The target is N-(5'-phosphoribosyl)anthranilate isomerase from Enterococcus.

Target sequence: MSKIKFCGIQPDSDLDYINQLAPDYIGMVFAPKSKRVVTFEEAKKISQTLKPEITRVGVFVDAPESLIAKLVNNQVIQVIQLHGAEDEATIRHYQQTLKIPVIKAFGIQTPDDVKKAIQSSADYLLFDYKVAGSGKTFDWRYIQEVKRNYFLAGGINSENLKDALSLNPYAIDLSSAIETNGRKDNQKMTTIINIMRG

Starting nanobody binder, numbered sequentially along the chain: QVQLQESGGGLVQPGGSLRLSCAASGDISSFAFLGWYRQSPGKQRELVATINSGGSTLHVYSVKGRFTISRENAKNAWYLQMNSLKPEDTGVYYCHAFDRDLSNSWGQGTQVTVSS

Predicted complex (target, then binder):
């Protein structure tokens, strides 16, 4: 049964409702150019409010090591998601020095993108559409034979969720599809939970 | 999934000490985080302390200087030394382990009661 990740959690999110829904993961974005960016102090408050059963993923785009290390060492996040141009040496560096799981995101447009991604040393892969934030899906036939554990992201919503689930991803990762006017929407999150767990 | 069992809880007077132990059914050396949480009456379970696989520790402000988390990989165990106990420390203490395979394991809890 695929795991559920709600990404882009912010201080104005309904954390009590998220606690009740109990997704397996939440994502907090630390990329300065993101509309969903949080500061260290905001992320700390979110992490202190959420139930310990919900795993905290930090989402980064070519971030300085000092930021990532601070978040990990203060237990603000438990998992690193590298969503930029980070290379294999960077992935291994964090695995060795911080000794926590690393997710590496890959933008998919062609089968060759998948072929490269499956060779990664990351603990988990994340497959996203090549144009981040577009709300589009890539051709999921490209990943039908992937044996690696992966998070499936990019353009997933209540209408295509069952098709995404048929691929047996490790996890489904949702951001904009569970929002209304840029804020996490309680009913949309509930709909996703009911489809995945009902 | 590894099985976790707490021990060492009990009744103690304010200012006293207790040492909690968590025994794991398997190898803990690769776990990303090992921790202790507590649940006070009427409240949600909250973090008390964690220790990562490299030995770095975190203690929440309310216990800093009084509690110390430690681990013994050879014994598949970790501990919470609790000194200068206060009535506010009363609750059920749970050990917790987070593995690199993204799995969470929890103990069943041990009661700590601090009262005069």
């Amino acid at each position: 049964m695929s795991k559920i990740k709600f990404c882009g959690i912010q201080p104005d999110s309904d954390l009590d409702y998220i606690n009740q829904l109990a997704p397996d993961y939440i994502g907090m974005v630390f990329a300065p150019k993101s509309k969903r960016v949080v500061t260290f102090e905001e992320a700390k408050k979110i992490s202190q409010t959420l139930k310990p059963e919900i795993t905290r993923v930090g989402v980064f785009v070519d971030a300085p090591e000092s930021l990532i290390a601070k978040l990990v060492n203060n237990q603000v996040i438990q998992v690193i998601q590298l969503h930029g141009a980070e290379d294999e040496a960077t992935i291994r560096h964090y695995q060795q020095t911080l000794k926590i799981p690393v997710i590496k995101a890959f933008g998919i447009q062609t089968p060759d993108d998948v072929k490269k991604a499956i060779q990664s040393s990351a603990d988990y892969l994340l497959f996203d559409y090549k144009v981040a934030g577009s709300g589009k899906t890539f051709d999921w036939r490209y990943i039908q034979e992937v044996k690696r554990n992966y998070f499936l992201a990019g353009g997933i919503n209540s209408e295509n969720l069952k098709d995404a689930l048929s691929l047996n991803p490790y996890a489904i990762d949702l951001s904009s599809a569970i929002e209304t006017n840029g804020r996490k929407d309680n009913q949309k999150m509930t709909t996703i939970i009911n489809i995945m767990r009902g | 999934q590894v099985q976790l069992q707490e021990s060492g809880g009990g009744l103690v007077q304010p200012g006293g000490s207790l040492r909690l132990s968590c025994a794991a059914s398997g190898d803990i050396s690769s776990f990303a985080f090992l921790g202790w949480y507590r649940q006070s009456p009427g409240k949600q379970r909250e973090l008390v302390a964690t220790i990562n696989s490299g030995g770095s520790t975190l203690h929440v402000y309310s216990v800093k200087g009084r509690f110390t988390i430690s681990r013994e990989n050879a014994k598949n165990a970790w501990y919470l030394q609790m000194n200068s106990l206060k009535p506010e420390d009363t609750g059920v203490y749970y050990c917790h382990a987070f593995d690199r395979d993204l799995s969470n394991s929890w103990g069943q809890g041990t009661q700590v009661t601090v009262s005069s």

All structures and binding outcomes here are computer predictions, not measurements.

Q: What does R100D do in the binder's CDR3 loop?

A: The starting design, our first reference, has no reliable pose, so Arg100 has no known partner. Reversing its charge is predicted to impair binding. The mutant also lacks a dependable pose, so contacts cannot explain the loss.

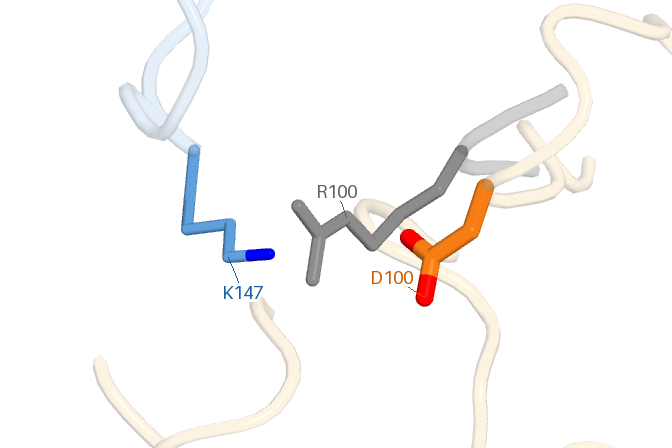
R100D near target Lys147, with the old binder laid onto the new pose; close-ups show old side chains in gray, new ones in orange and target residues in blue. Throughout, dashed lines are the polar contacts of just the one model drawn; only those that persist from model to model count as bonds in the text.

Q: How does S53E fare in CDR2?

A: Binder Ser53 is small and polar, with no established contacts. With the longer, negatively charged glutamate, predicted binding is weaker. The pose remains too uncertain to say why.

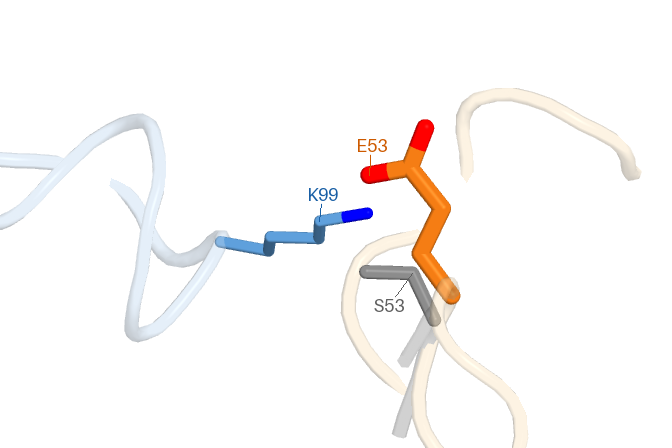
S53E with target Lys99.

Q: What about T50Y, also in CDR2?

A: Binder Thr50 likewise has no assignable partner. Predicted binding is essentially unchanged, and the aromatic ring brings no clear pose. The starting design remains the reference.

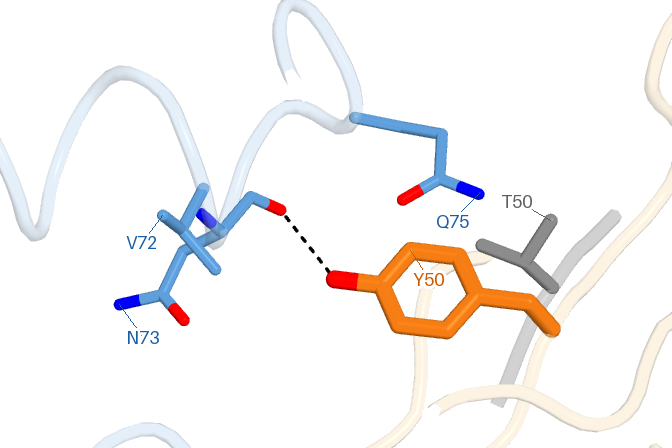
T50Y with target Val72, Asn73 and Gln75.

Q: What happens with R100Y?

A: Binder Arg100, its contacts still unknown, gives way to an uncharged aromatic residue. The mutant underperforms in silico and has no trustworthy pose. Since aspartate also lost ground, arginine may offer something both lack, such as positive charge.

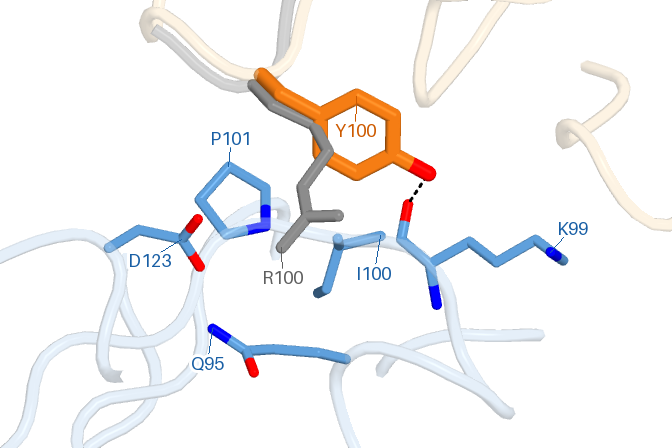
R100Y with target Gln95, Lys99, Ile100, Pro101 and Asp123.

Q: How does L58F in CDR2 compare?

A: Binder Leu58, with no defined contacts, becomes a larger, aromatic residue. The result is a large predicted gain, and this mutant becomes the reference. A credible pose appears, with Phe58 against target Asn74 and Gln75. A flat ring can lie along such amide side chains, which may help anchor the binder.

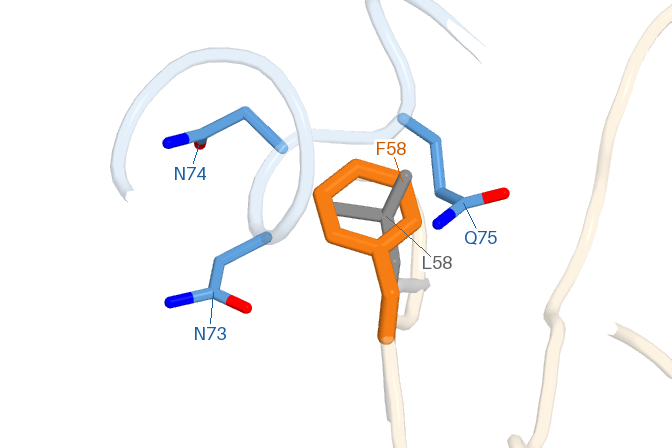
L58F with target Asn73, Asn74 and Gln75.

Q: What follows from pairing A32R in CDR1 with T50D?

A: Binder Ala32 only grazes target Lys99 and Pro101, while Thr50 rests against target Gln75. Predicted binding is far weaker, and the pose becomes unreliable. Arginine may be crowded or repelled near Lys99, or aspartate may be costly to bury, but the pair does not separate these possibilities.

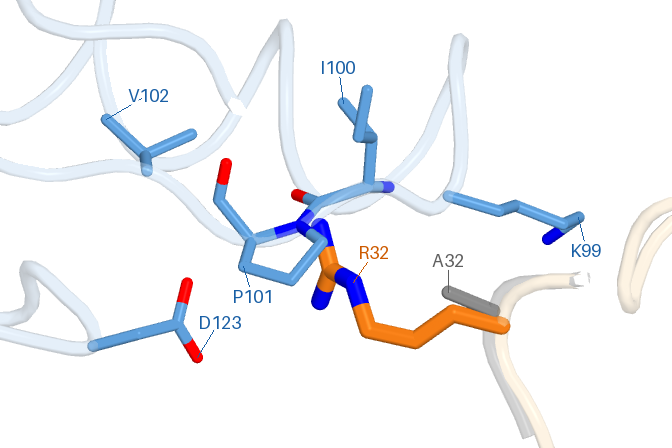
A32R with target Lys99, Ile100, Pro101, Val102 and Asp123, the mutant laid onto the earlier pose.

Q: What do R100I and L102I do together in CDR3?

A: In the reference, binder Arg100 forms a salt bridge with target Asp123. Binder Leu102 nestles among target Tyr25, Pro101, Tyr124, Phe151 and Tyr170, a largely aromatic patch. The mutant suffers a large predicted loss and has no clear pose. Isoleucine cannot make the salt bridge, and its branching near the backbone may fit the patch poorly. Either could be responsible.

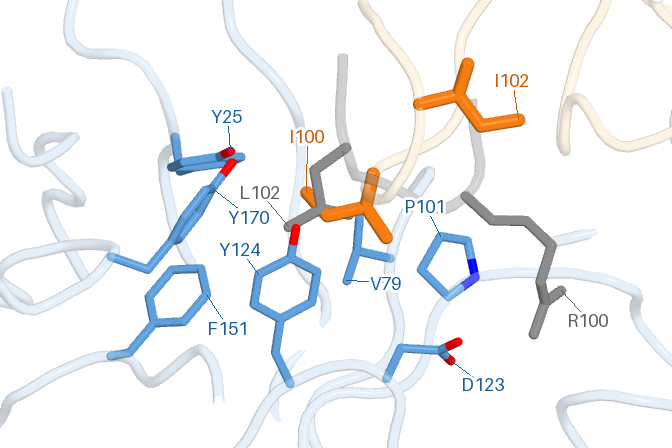
R100I and L102I with target Tyr25, Pro101, Asp123, Tyr124, Phe151 and Tyr170, the mutant laid onto the earlier pose.

Q: How does F33L in CDR1 fare alongside L102K?

A: Binder Phe33 lies against target Gln75, Gln78 and Ile100, and Leu102 occupies the aromatic patch. The pair is predicted to impair binding severely, leaving no dependable pose. Losing a ring and putting a charge in a nonpolar site are both plausible causes.

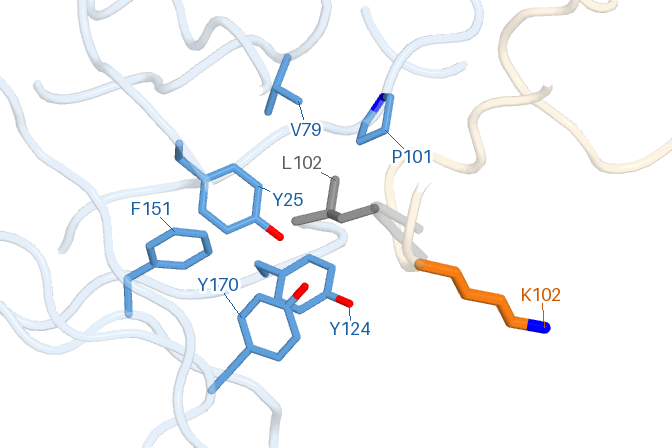
L102K with target Tyr25, Val79, Pro101, Tyr124, Phe151 and Tyr170, the mutant laid onto the earlier pose.

Q: What does L102R do alone?

A: Only binder Leu102, in the target's aromatic patch, is replaced. Predicted binding is much weaker, and the pose is again uncertain. This isolates position 102 as sensitive. Although arginine can stack on aromatic rings, its length and charge probably suit this site less well than compact, nonpolar leucine.

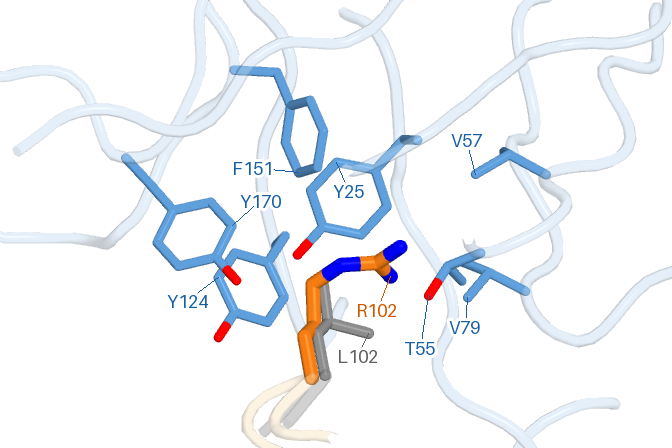
L102R with target Tyr25, Val79, Tyr124, Phe151 and Tyr170, the mutant laid onto the earlier pose.

Q: What comes of S53A with N104H in CDR3?

A: Binder Ser53 just brushes target Lys99, and Asn104 hydrogen-bonds to target Thr55. The mutant outperforms the reference in silico and takes its place. Ala53 now sits against Lys99, His104 keeps the bond to Thr55, and binder Ala32 gains contact with target Ile100. Alanine may suit the hydrocarbon stretch of the lysine, though neither replacement can be credited alone.

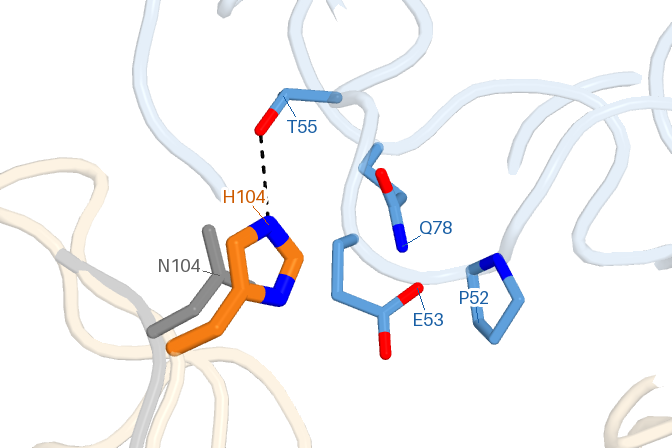
N104H with target Pro52, Glu53, Thr55 and Gln78.

Q: What is the effect of T50E plus L102D?

A: Binder Thr50 touches target Gln75, and Leu102 sits in the aromatic patch. Making both acidic brings a large predicted loss, with no reliable pose. Burying a carboxylate among nonpolar residues is probably costly, although Glu50 may share the blame.

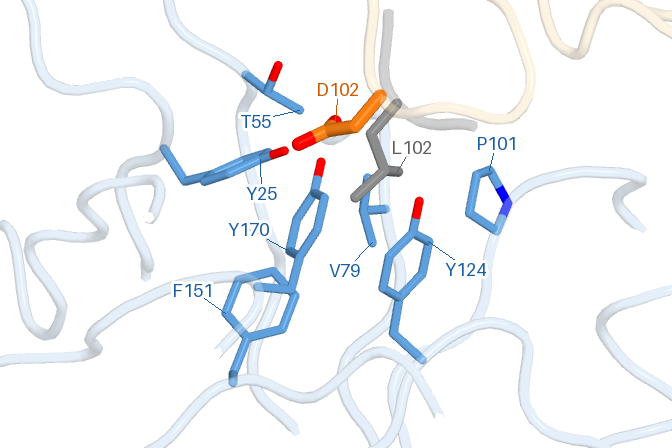
L102D with target Tyr25, Val79, Pro101, Tyr124, Phe151 and Tyr170, the mutant laid onto the earlier pose.

Q: How do N52L in CDR2 and D101R in CDR3 perform?

A: Binder Asn52 makes only glancing contact with target Leu98, while Asp101 has a backbone hydrogen bond to target Tyr124. Predicted binding is far stronger, making this the new reference. Leu52 settles against target Asn73, and Arg101 keeps the backbone bond. Elsewhere, binder Phe33 reaches target Val72, Thr50 hydrogen-bonds to target Gln75, and Arg100 meets target Pro101. Closer packing may help, as may removing a negative charge near target Asp123, but the two effects are not separated.

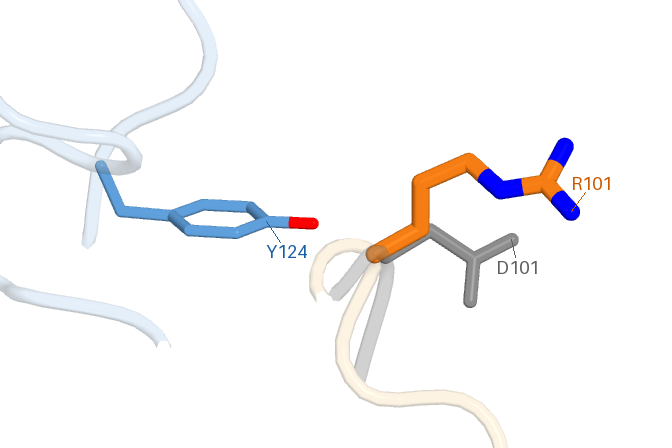
D101R with target Tyr124.

Q: What does G54S do in CDR2?

A: Binder Gly54 scarcely reaches target Lys99. Predicted binding stays about level, so the reference is kept. Ser54 leans on target Leu98, but the contacts of binder Phe33 with Val72 and binder Arg100 with Pro101 disappear. These changes may offset one another.

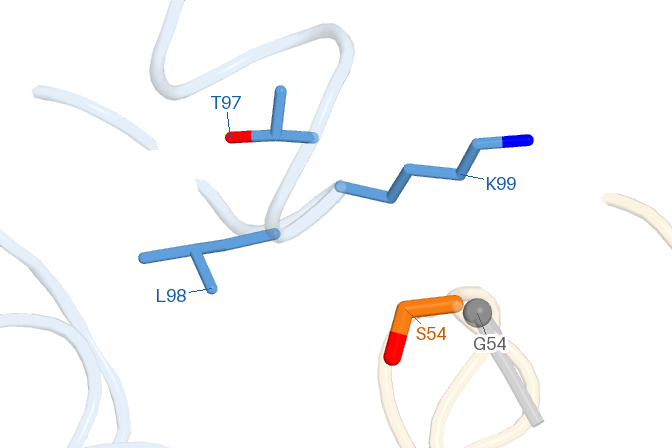
G54S with target Thr97, Leu98 and Lys99.

Q: How does CDR3 respond to F98L with L102G?

A: Binder Phe98 contacts target Thr55, Gln78, Val79 and Pro101. Leu102 fills the aromatic patch and by now also touches Val79. The mutant badly underperforms in silico, and its pose is uncertain. Both replacements remove nonpolar bulk, probably leaving gaps, and glycine may also loosen the loop.

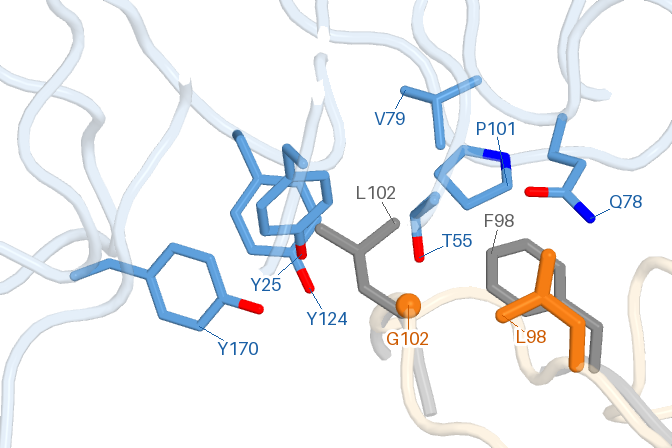
F98L and L102G with target Tyr25, Thr55, Gln78, Val79, Pro101, Tyr124 and Tyr170.

Q: What happens with F58N?

A: Binder Phe58 lies across target Asn74 and Gln75. The replacement is predicted to impair binding greatly. Asn58 still touches Asn74 but loses Gln75. Even against these polar residues, a broad ring seems to serve better than a small amide.

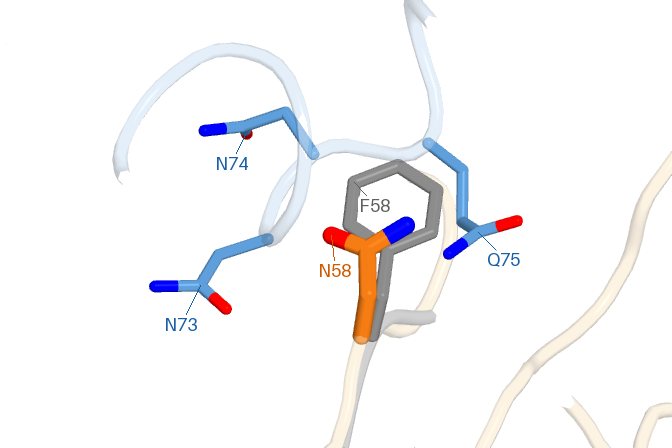
F58N with target Asn73, Asn74 and Gln75.

Q: What about A53T combined with F98L?

A: Binder Ala53 rests on target Lys99, and Phe98 spans target Thr55, Gln78, Val79 and Pro101. The outcome is a large predicted loss. Thr53 keeps its partner, but Leu98 retains only Gln78. Binder Phe33, Arg100 and Leu102 also lose target Val72, Pro101 and Phe151, respectively. This suggests that the ring at 98 supports the surrounding interface, although threonine may contribute to the loss.

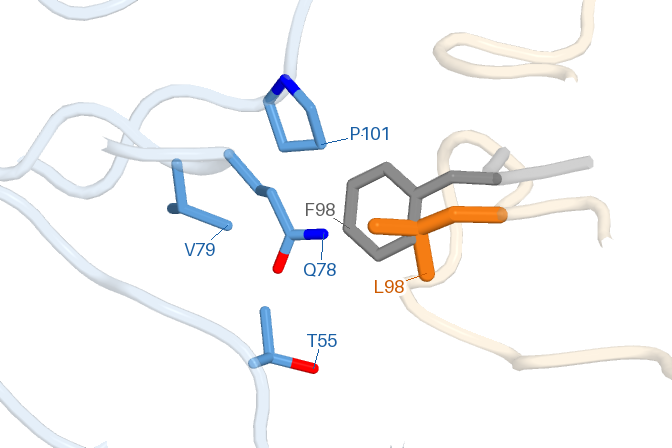
F98L with target Thr55, Gln78, Val79 and Pro101.

Q: How do F58L and R101K fare together?

A: Binder Phe58 covers target Asn74 and Gln75, and Arg101 has its backbone bond to target Tyr124. Predicted binding is weaker, so the reference stands. Leu58 and Lys101 preserve those contacts, but binder Thr50 loses its hydrogen bond to Gln75. Leucine may support Gln75 less well than the ring, consistent with the earlier L58F result, though lysine's share is unknown.

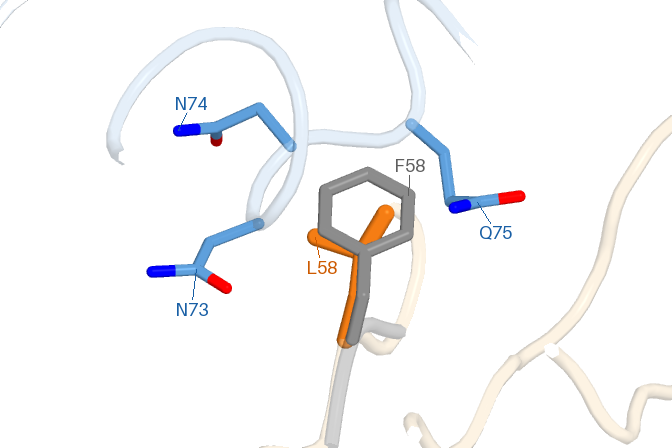
F58L with target Asn73, Asn74 and Gln75.

The best design overall carries L58F, S53A, N104H, N52L and D101R. It has a well-defined modelled interface and far stronger predicted binding than the start.

Its sequence is: QVQLQESGGGLVQPGGSLRLSCAASGDISSFAFLGWYRQSPGKQRELVATILAGGSTFHVYSVKGRFTISRENAKNAWYLQMNSLKPEDTGVYYCHAFDRRLSHSWGQGTQVTVSS

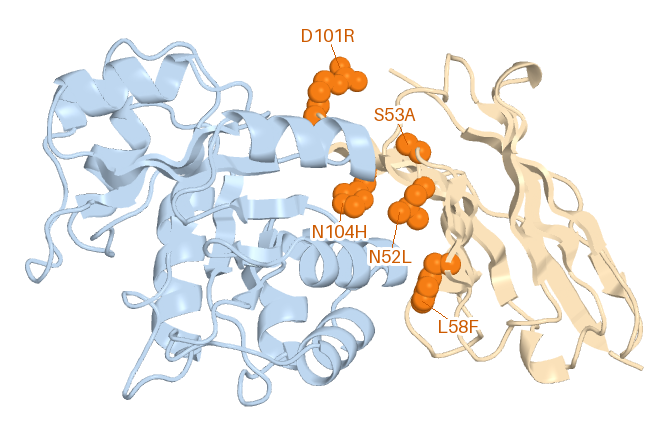
The final complex, with the target in pale blue, the binder in pale orange and side chains that differ from the start as orange spheres.

The predictions favor a binder that covers this target with well-fitted nonpolar side chains. The clearest preferences are leucine at binder position 102, in the aromatic patch around target Tyr124, and phenylalanine at 58, over target Asn74 and Gln75. Phenylalanines at 33 and 98 also pack broadly, although they were only replaced alongside other residues.

Around this core, the predictions favor keeping binder Arg100 for its salt bridge to target Asp123 and Thr50 for its hydrogen bond to target Gln75. Binder Leu52 with Arg101, and Ala53 with His104, are supported as pairs. The binder's framework adds Tyr37, Arg45 and Trp106 against target Pro52, Leu47 against Gln75, and a hydrogen bond from Gln44 to the backbone of target Thr49. These framework positions were never varied.

The predictions argue against charge at binder position 102, smaller side chains at 58, and giving up arginine at 100. More tentatively, they disfavor changing the shape of residue 102, shrinking the rings at 33 or 98, arginine at 32, and acidic residues at 50 or 53.